User: The target is ribonuclease VapC from Alphaproteobacteria.

Target sequence: MKIIADTNLLVRAAMRDDPEQTALAETALRNADSIAVTLPTLCEFVWVLTRGYRKTPGQAATAVRRLLSSATVAADGPAADAGLAILEAGGDFADGVIAFEGRRLGGEVFVTFDRKAASLVDAAGTRARLLSRT

Starting minibinder: SERKYRRLLRYYRRIKEMIDELKRTGGKPSVQNEVIAFLLRNIDDEDDDDDDGDLKREYRRAMREIERLRREFKRERRRRRQ

Predicted starting complex, target first:
């Protein structure tokens, strides 16, 4: 079976906090011929690990890398790498993905109200503009 | 502690079994996906930074080996596309 993983499938496999759903998640993964992991799912997975389960950025980055290293997993490697760079710099994984996807769509400037996001995205090589009252 | 050592030993044995099965099966998808599940549930172990024992070193060596095998299978997957 060629499956598309949602966030809860990955969370049950990683966190094991619901024994029945964990067993079902592990069985679905084991029986898959390929596992598609989309960028929305990766962004939500990281958010759930860090905000929902209080994992460190390093732990979340390790989880993403372990997931994407599998030959059975199909994912957007370059976009995920952009997210990992921001995450490991102390930022939001999704901002790295957004900036990368935006460049792929022809965008040139990452525009945000978030000072930290603007700083980290700019340091990673995408021009950023902070919108601020002060 | 004795509980910590027994847990590490259990993890080490499991990794060795998975390495053997990956090699024996040539990276069968079901085996690779079991490795994903194991690795995802063990991300906290990377934060234990003051253990320098022989078992911990063997565990880390086994982890590097399974990562090496996974890279090999990923490279082979790319060659077989189209």
């Amino acid at each position: 079976m060629k499956i598309i993983a949602d966030t809860n499938l990955l969370v049950r496999a990683a966190m094991r906090d619901d024994p029945e759903q964990t067993a079902l998640a592990e069985t679905a993964l084991r029986n898959a011929d390929s596992i598609a992991v989309t960028l929305p799912t990766l962004c939500e997975f990281v958010w759930v690990l860090t905000r929902g389960y209080r994992k460190t950025p390093g732990q979340a980055a390790t989880a993403v890398r372990r997931l994407l290293s599998s030959a059975t997993v199909a994912a957007d490697g370059p976009a995920a790498d952009a997210g990992l760079a921001i995450l490991e710099a102390g930022g939001d994984f999704a901002d790295g993905v957004i900036a990368f996807e935006g460049r792929r769509l022809g965008g040139e400037v990452f525009v945000t109200f978030d000072r930290k996001a603007a700083s980290l995205v700019d340091a990673a090589g995408t021009r950023a503009r902070l919108l601020s009252r002060t | 502690s004795e509980r910590k050592y027994r847990r590490l030993l259990r993890y080490y044995r499991r990794i060795k079994e998975m390495i053997d099965e990956l090699k024996r099966t040539g990276g069968k998808p079901s085996v690779q996906n079991e490795v994903i599940a194991f690795l995802l549930r063990n991300i906290d172990d990377e934060d234990d930074d003051d253990d320098d024992g022989d078992l911990k070193r063997e565990y880390r060596r086994a982890m590097r080996e399974i990562e090496r095998l996974r890279r090999e299978f990923k490279r082979e997957r790319r060659r077989r596309r189209q």

Expert: Every structure here is computed rather than measured, as is every judgment of whether a mutation raises, lowers or preserves binding.

User: What would you expect Phe73Leu/Lys74Asn in the binder to do to binding, if anything?

Expert: Probably weaken it greatly, so the starting design remains the parent sequence. In the parent's third helix, Phe73 only grazes target Ala71, while Lys74 packs against that residue and hydrogen-bonds to the backbone of target Leu68. The variant cannot be placed on the target with confidence. Asparagine may be too short to replace lysine, but either mutation could be responsible.

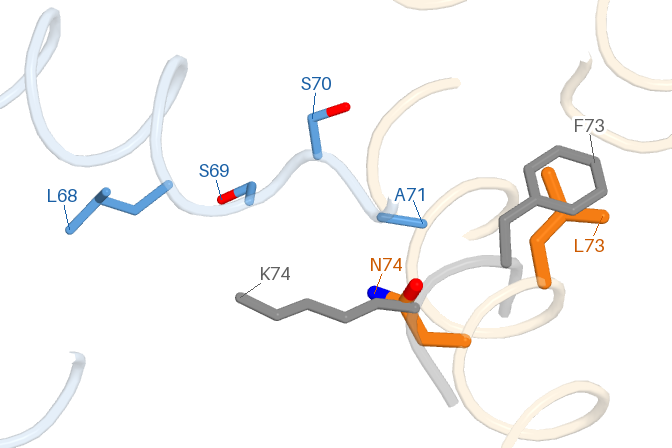
Phe73Leu/Lys74Asn overlaid on the parent's pose near target Leu68 and Ala71, with old side chains gray, new ones orange and target residues blue. These views use one predicted model apiece and draw its polar contacts as dashes; the description keeps to bonds found in a majority of the models.

User: Would Ile36Leu hurt how the binder sticks to the target?

Expert: No, it should actually help, and it joins the parent sequence. In the binder's second helix, Ile36 rests against polar Ser70 of the target, whereas leucine packs on target Leu67. Binder Leu40 now reaches Leu67 too, and binder Lys74 and Arg77 add contacts with target Ser70 and Ala71, respectively. Leucine branches farther from the backbone, which plausibly lets it find the more hydrophobic partner.

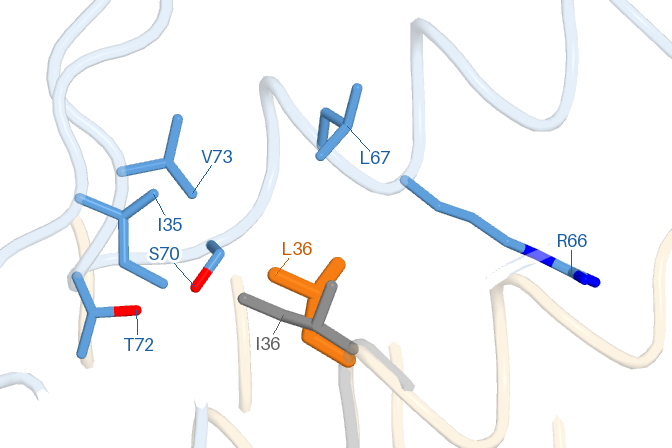
Ile36Leu beside target Leu67 and Ser70.

User: I only have budget for mutations that improve binding. Does Arg70Leu qualify?

Expert: It doesn't; predicted binding goes down, and the parent stays. Arg70, in the binder's third helix, hydrogen-bonds to the backbone of target Arg66. Leucine's side chain cannot do that and merely brushes target Ser69. Binder Lys74 also loses its bond to target Ser70. A few contacts form elsewhere, but apparently too little to replace a long hydrogen-bond donor.

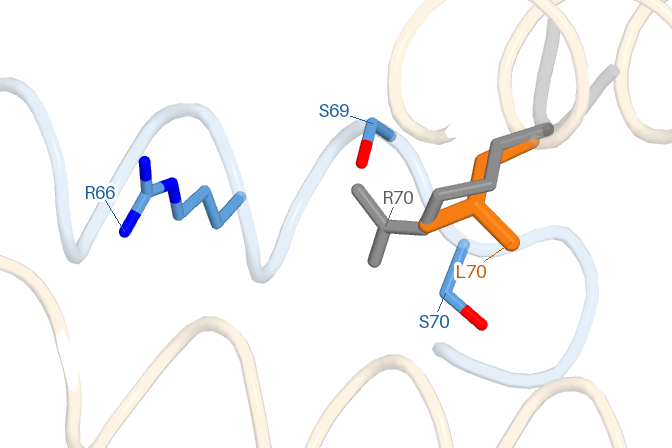
Arg70Leu near target Arg66, Ser69 and Ser70.

User: What should I expect from Glu46Asp/Asp47Ala?

Expert: Probably no real change, so it isn't kept. These positions, late in the binder's second helix, make no consistent contact with the target in either the current parent or the variant. That may be why shortening one acid and removing the other matters so little.

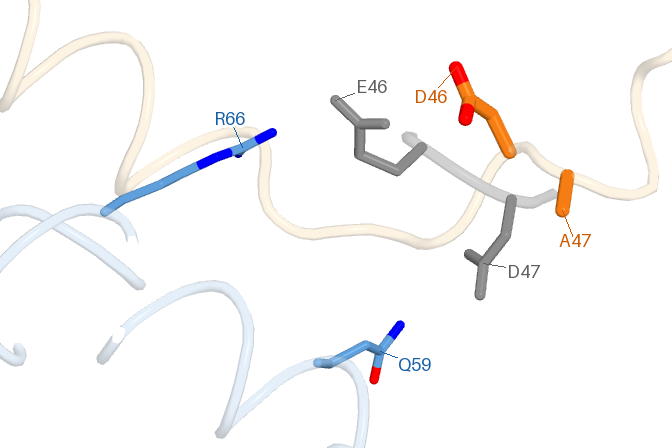
Glu46Asp/Asp47Ala with target Gln59 and Arg66.

User: Would Leu39Met/Glu67Gln hurt?

Expert: Yes, it's predicted to hurt, and the pair is dropped. In the second helix, binder Met39 keeps leucine's packing and backbone hydrogen bond with target Arg66. In the third, binder residue 67 only skims Arg66 before and after. Binder Leu40 loses target Leu67, while binder Leu36 picks up target Ser70. The cost could lie in that shifted packing or in removing a negative charge near an arginine; this step cannot separate the two mutations.

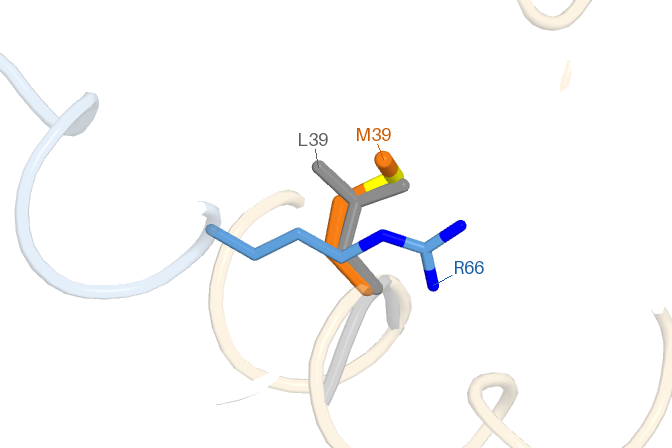
Leu39Met beside target Arg66.

User: Does Glu46Phe/Asp47Phe earn a place in my budget?

Expert: It doesn't; predicted binding is flat, and the parent stands. Like the acids they replace, neither phenylalanine holds a contact with the target. Hydrophobic bulk presumably helps only when it has a surface to bury itself against.

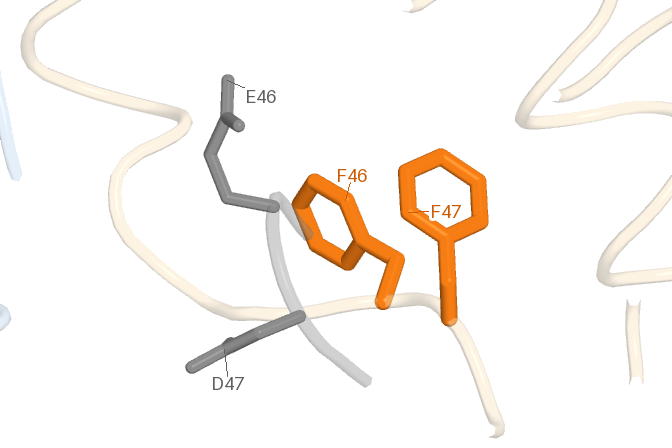
Glu46Phe/Asp47Phe, with the old binder overlaid on the new pose and no target residue close enough to draw.

User: How would you expect Asn33Ala/Glu67Met to affect binding?

Expert: Probably weaken it severely, so it is set aside. Asn33, early in the binder's second helix, hydrogen-bonds to the backbones of target Leu29 and Ala32 and to target Thr72, and packs on Leu29 and Thr72. Binder Glu67 just grazes target Arg66 and Ser69. The variant has no reliable modelled placement. Losing the asparagine's amide is the likelier cause, although Glu67Met may contribute.

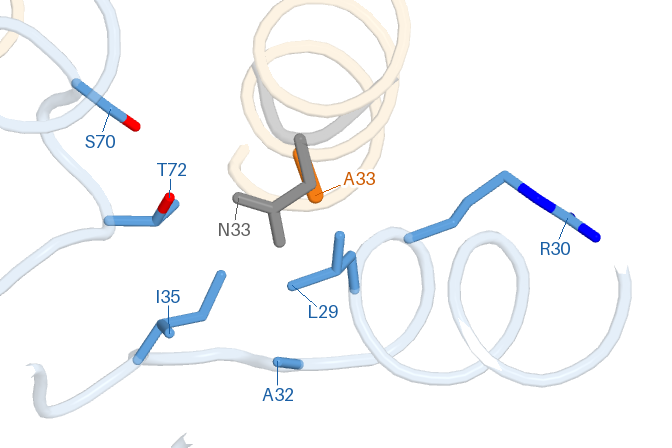
Asn33Ala among target Leu29, Ala32 and Thr72.

User: Would Asp44Ser loosen the binder's hold?

Expert: No, likely no real effect, and the parent keeps aspartate. In the binder's second helix, Asp44 forms a salt bridge with target Lys55 and a hydrogen bond with target Gln59. Serine retains only a hydrogen bond to Lys55, which suggests a small polar group is enough here.

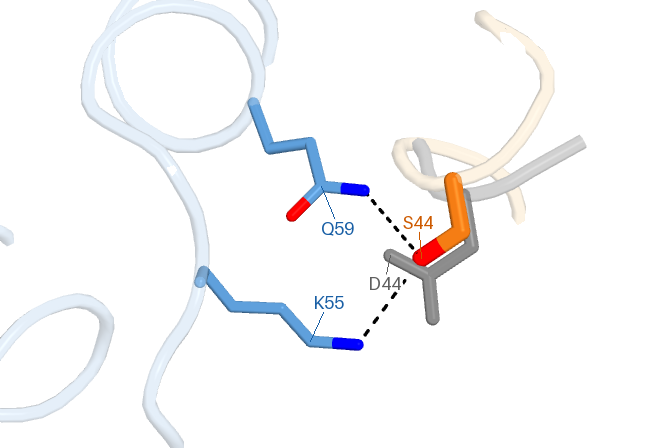
Asp44Ser with target Lys55 and Gln59.

User: If only improvements count, does Leu39Tyr qualify?

Expert: It doesn't; predicted binding falls sharply, and leucine stays. Binder Leu39 lies against target Arg66 and hydrogen-bonds to it through its own backbone. With tyrosine, no trustworthy arrangement of the complex emerges. Since flexible methionine preserved both contacts, the large, rigid ring may simply not fit.

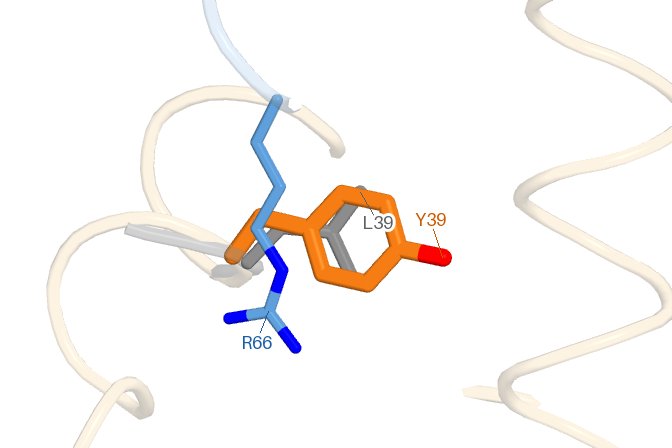
Leu39Tyr next to target Arg66.

User: What would Ala37Ile do to binding strength?

Expert: Probably strengthen it, and it is carried into the parent sequence. Ala37, in the binder's second helix, hardly reaches target Ala13. Isoleucine packs against Glu26, Leu29 and Arg30 along a target helix, apparently filling space that alanine leaves empty. Even charged residues offer carbon-rich stems for such packing. Binder Asn33 also gains packing and a backbone hydrogen bond with target Arg30, while binder Lys74 trades its bond to target Leu68 for one to target Val73.

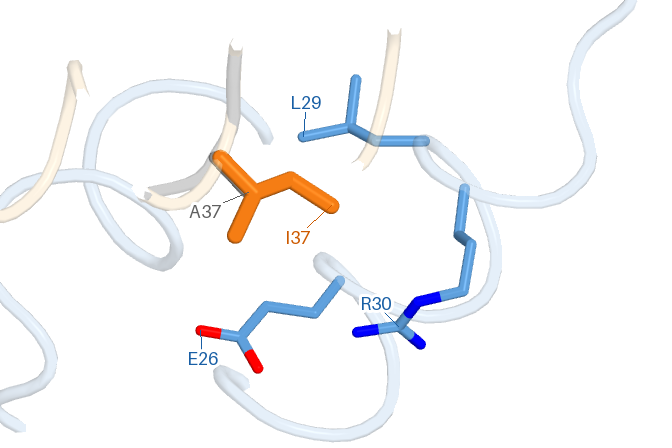
Ala37Ile against target Glu26, Leu29 and Arg30.

User: Would Pro29Thr hurt binding?

Expert: No, it's predicted to make little difference, so it isn't adopted. Pro29, at the start of the binder's second helix, skims target Ala32, Asp33 and Thr72. Threonine packs on the latter two, and binder Leu36 gains target Ser70, but binder Leu40 loses target Ala14 and Ala63. The gains and losses may cancel.

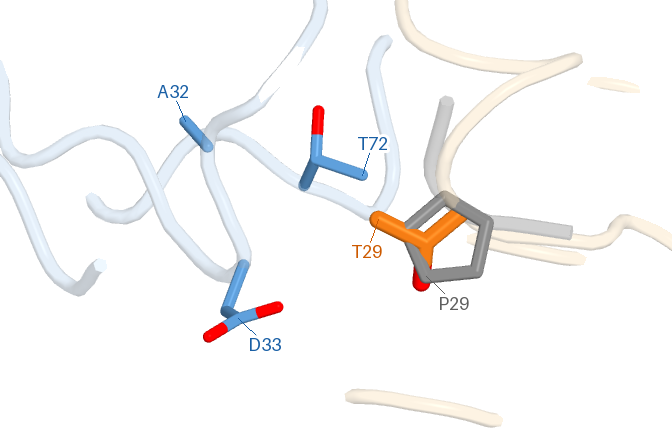
Pro29Thr near target Ala32, Asp33 and Thr72.

User: Is Ser30Asp worth paying for?

Expert: No; computed binding is level, and the parent is unchanged. Binder residue 30, early in the second helix, makes only glancing contact with target Arg30 as either serine or aspartate. An acid near an arginine looks attractive, but no salt bridge forms.

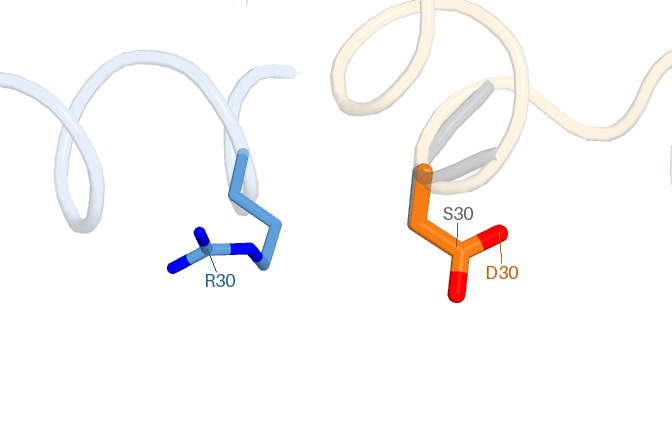
Ser30Asp near target Arg30.

User: What do you expect of Leu40Tyr?

Expert: Probably weaker binding, so Leu40 remains. This second-helix leucine sits on a hydrophobic patch of target Ala14, Ala63 and Leu67. Tyrosine keeps both alanines, adds target Ala13, Phe45 and Arg66, and hydrogen-bonds to the Ala63 backbone. Yet it gives up Leu67, binder Asn42 loses its backbone bond with target Arg66, and binder Ile43 loses target Gln59. The ring seems to make its extra contacts by displacing its neighbors.

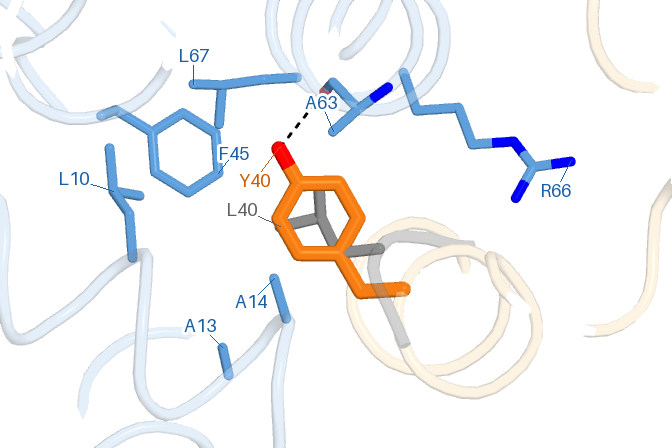
Leu40Tyr among target Ala13, Ala14, Phe45, Ala63, Arg66 and Leu67.

User: Would Glu34Asp harm binding?

Expert: No, there's likely no real effect, and glutamate stays. Both acids pack on target Arg30 from the binder's second helix and form a salt bridge with it. Binder Lys74 regains its bond to target Leu68 without evident benefit. The flexible arginine can presumably meet either length of acid.

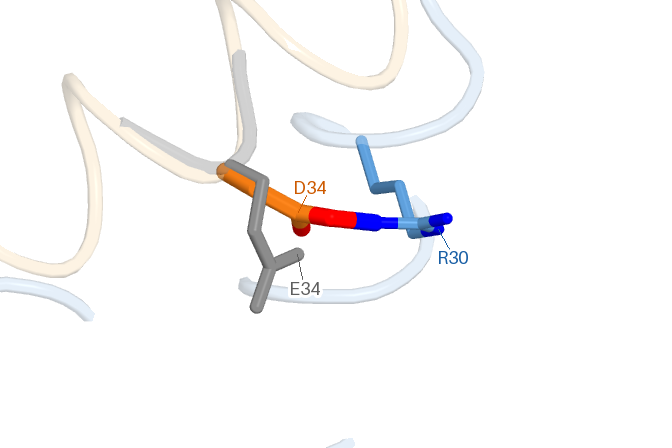
Glu34Asp beside target Arg30.

User: Would Tyr11Lys/Ser30Arg qualify for my budget?

Expert: It qualifies; predicted binding goes up, and both mutations enter the parent sequence. Binder residue 11, in the first helix, has no lasting target contact before or after. Where serine only brushed target Arg30, the new binder arginine packs against it despite their like charges and hydrogen-bonds to target Asn31. Binder Glu67 also gains a salt bridge with target Arg66. Arginine's reach is a plausible explanation, but neither mutation appears alone, so neither can take the credit.

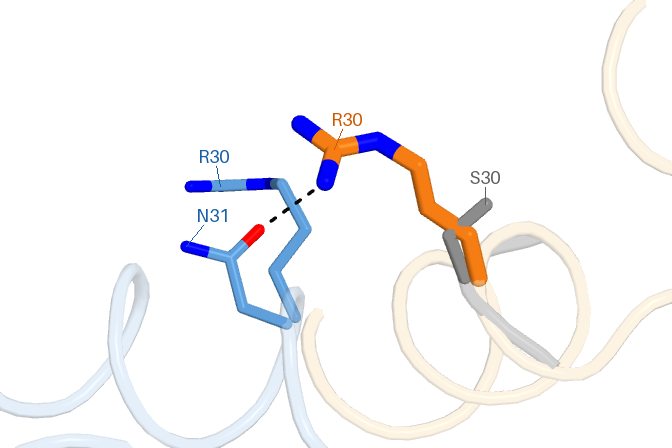
Ser30Arg with target Arg30 and Asn31.

User: What would Arg41Ala do, if anything?

Expert: Probably nothing much, so the parent keeps arginine. In the binder's second helix, Arg41 forms a salt bridge with target Glu26 but also packs against like-charged target Arg16. Alanine still touches Arg16 while removing both attraction and repulsion, which may offset each other. Binder Leu40 loses target Ala63 at no apparent cost.

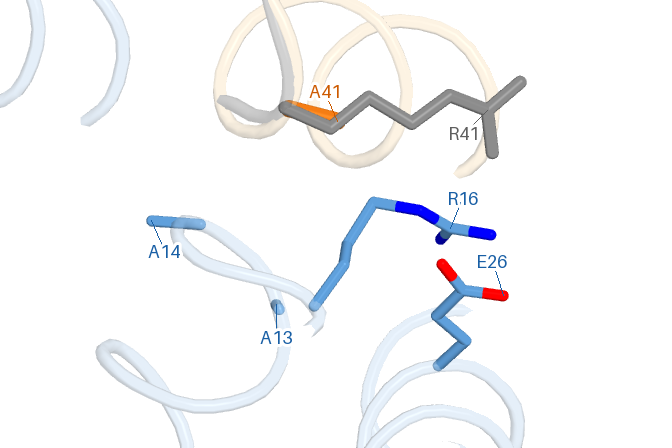
Arg41Ala near target Arg16 and Glu26.

User: Would Pro29Thr hurt in the current parent?

Expert: No, again the prediction is about even, and proline stays. Threonine turns proline's light touch on target Ala32 and Thr72 into packing on target Asp33 and Thr72. Binder Leu36 gains target Ser70 while binder Leu40 loses target Ala63, much the same trade as before.

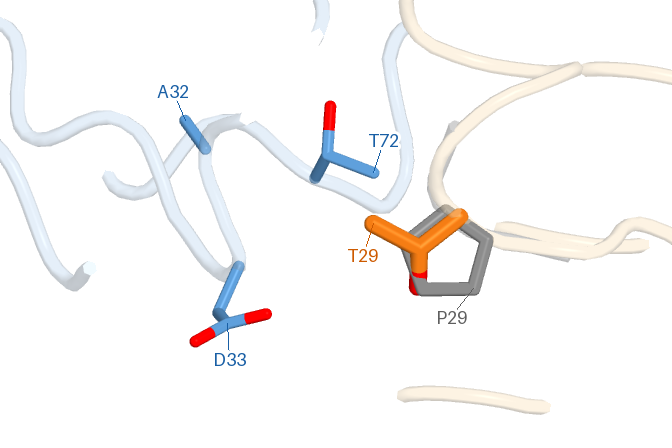
Pro29Thr in the updated parent, near target Ala32, Asp33 and Thr72.

User: Does Met63Ile make the cut as an improvement?

Expert: It doesn't; modelled binding holds steady, and it is left out. From the binder's third helix, both side chains only graze target Arg66, so changing the hydrophobic shape probably has little to act on.

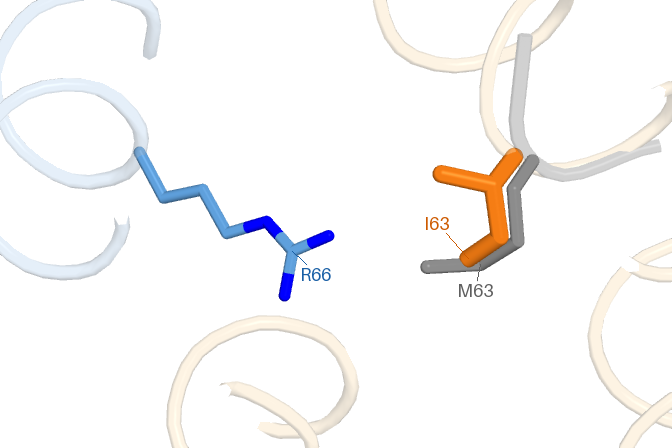
Met63Ile near target Arg66.

User: Which design comes out best, and what does this target want from a binder?

Expert: The best carries Tyr11Lys/Ser30Arg/Ile36Leu/Ala37Ile. It has a confidently modelled interface and is predicted to bind far better than the start.

Final sequence: SERKYRRLLRKYRRIKEMIDELKRTGGKPRVQNEVLIFLLRNIDDEDDDDDDGDLKREYRRAMREIERLRREFKRERRRRRQ

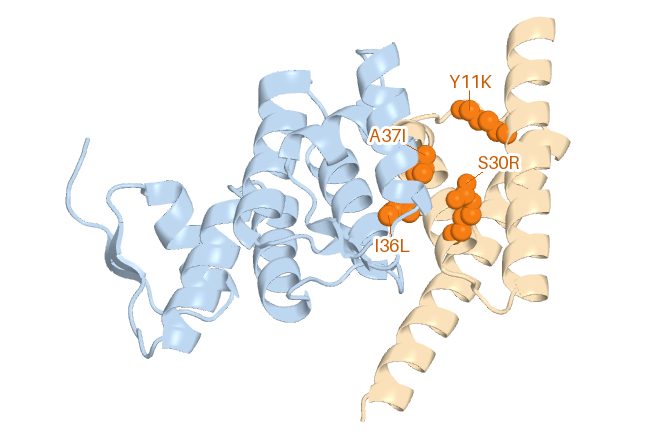
The whole final complex, with the target pale blue, the binder pale orange and side chains that differ from the start as orange spheres.

The predictions favor medium-sized aliphatic side chains along the binder's second helix: Leu36 on target Leu67, Ile37 on target Glu26, Leu29 and Arg30, Leu39 on target Arg66, and Leu40 on target Ala14, Ala63 and Leu67.

Around that core, they favor polar groups that reach the target's backbone. Binder Arg70 has the clearest support; binder Asn33 and Lys74 also look worth keeping, though each was replaced only alongside another mutation. Near target Arg30, either acid serves at binder position 34, and arginine at binder position 30 is favored together with Lys11.

Binder positions 29, 41, 44, 46, 47 and 63 tolerate the replacements tried without predicted gain, even though the acids at 46 and 47 do contact the target in the final model. The predictions argue against tyrosine at binder positions 39 and 40, against leucine at 70, and against assuming that more contacts or a nearby opposite charge will tighten binding.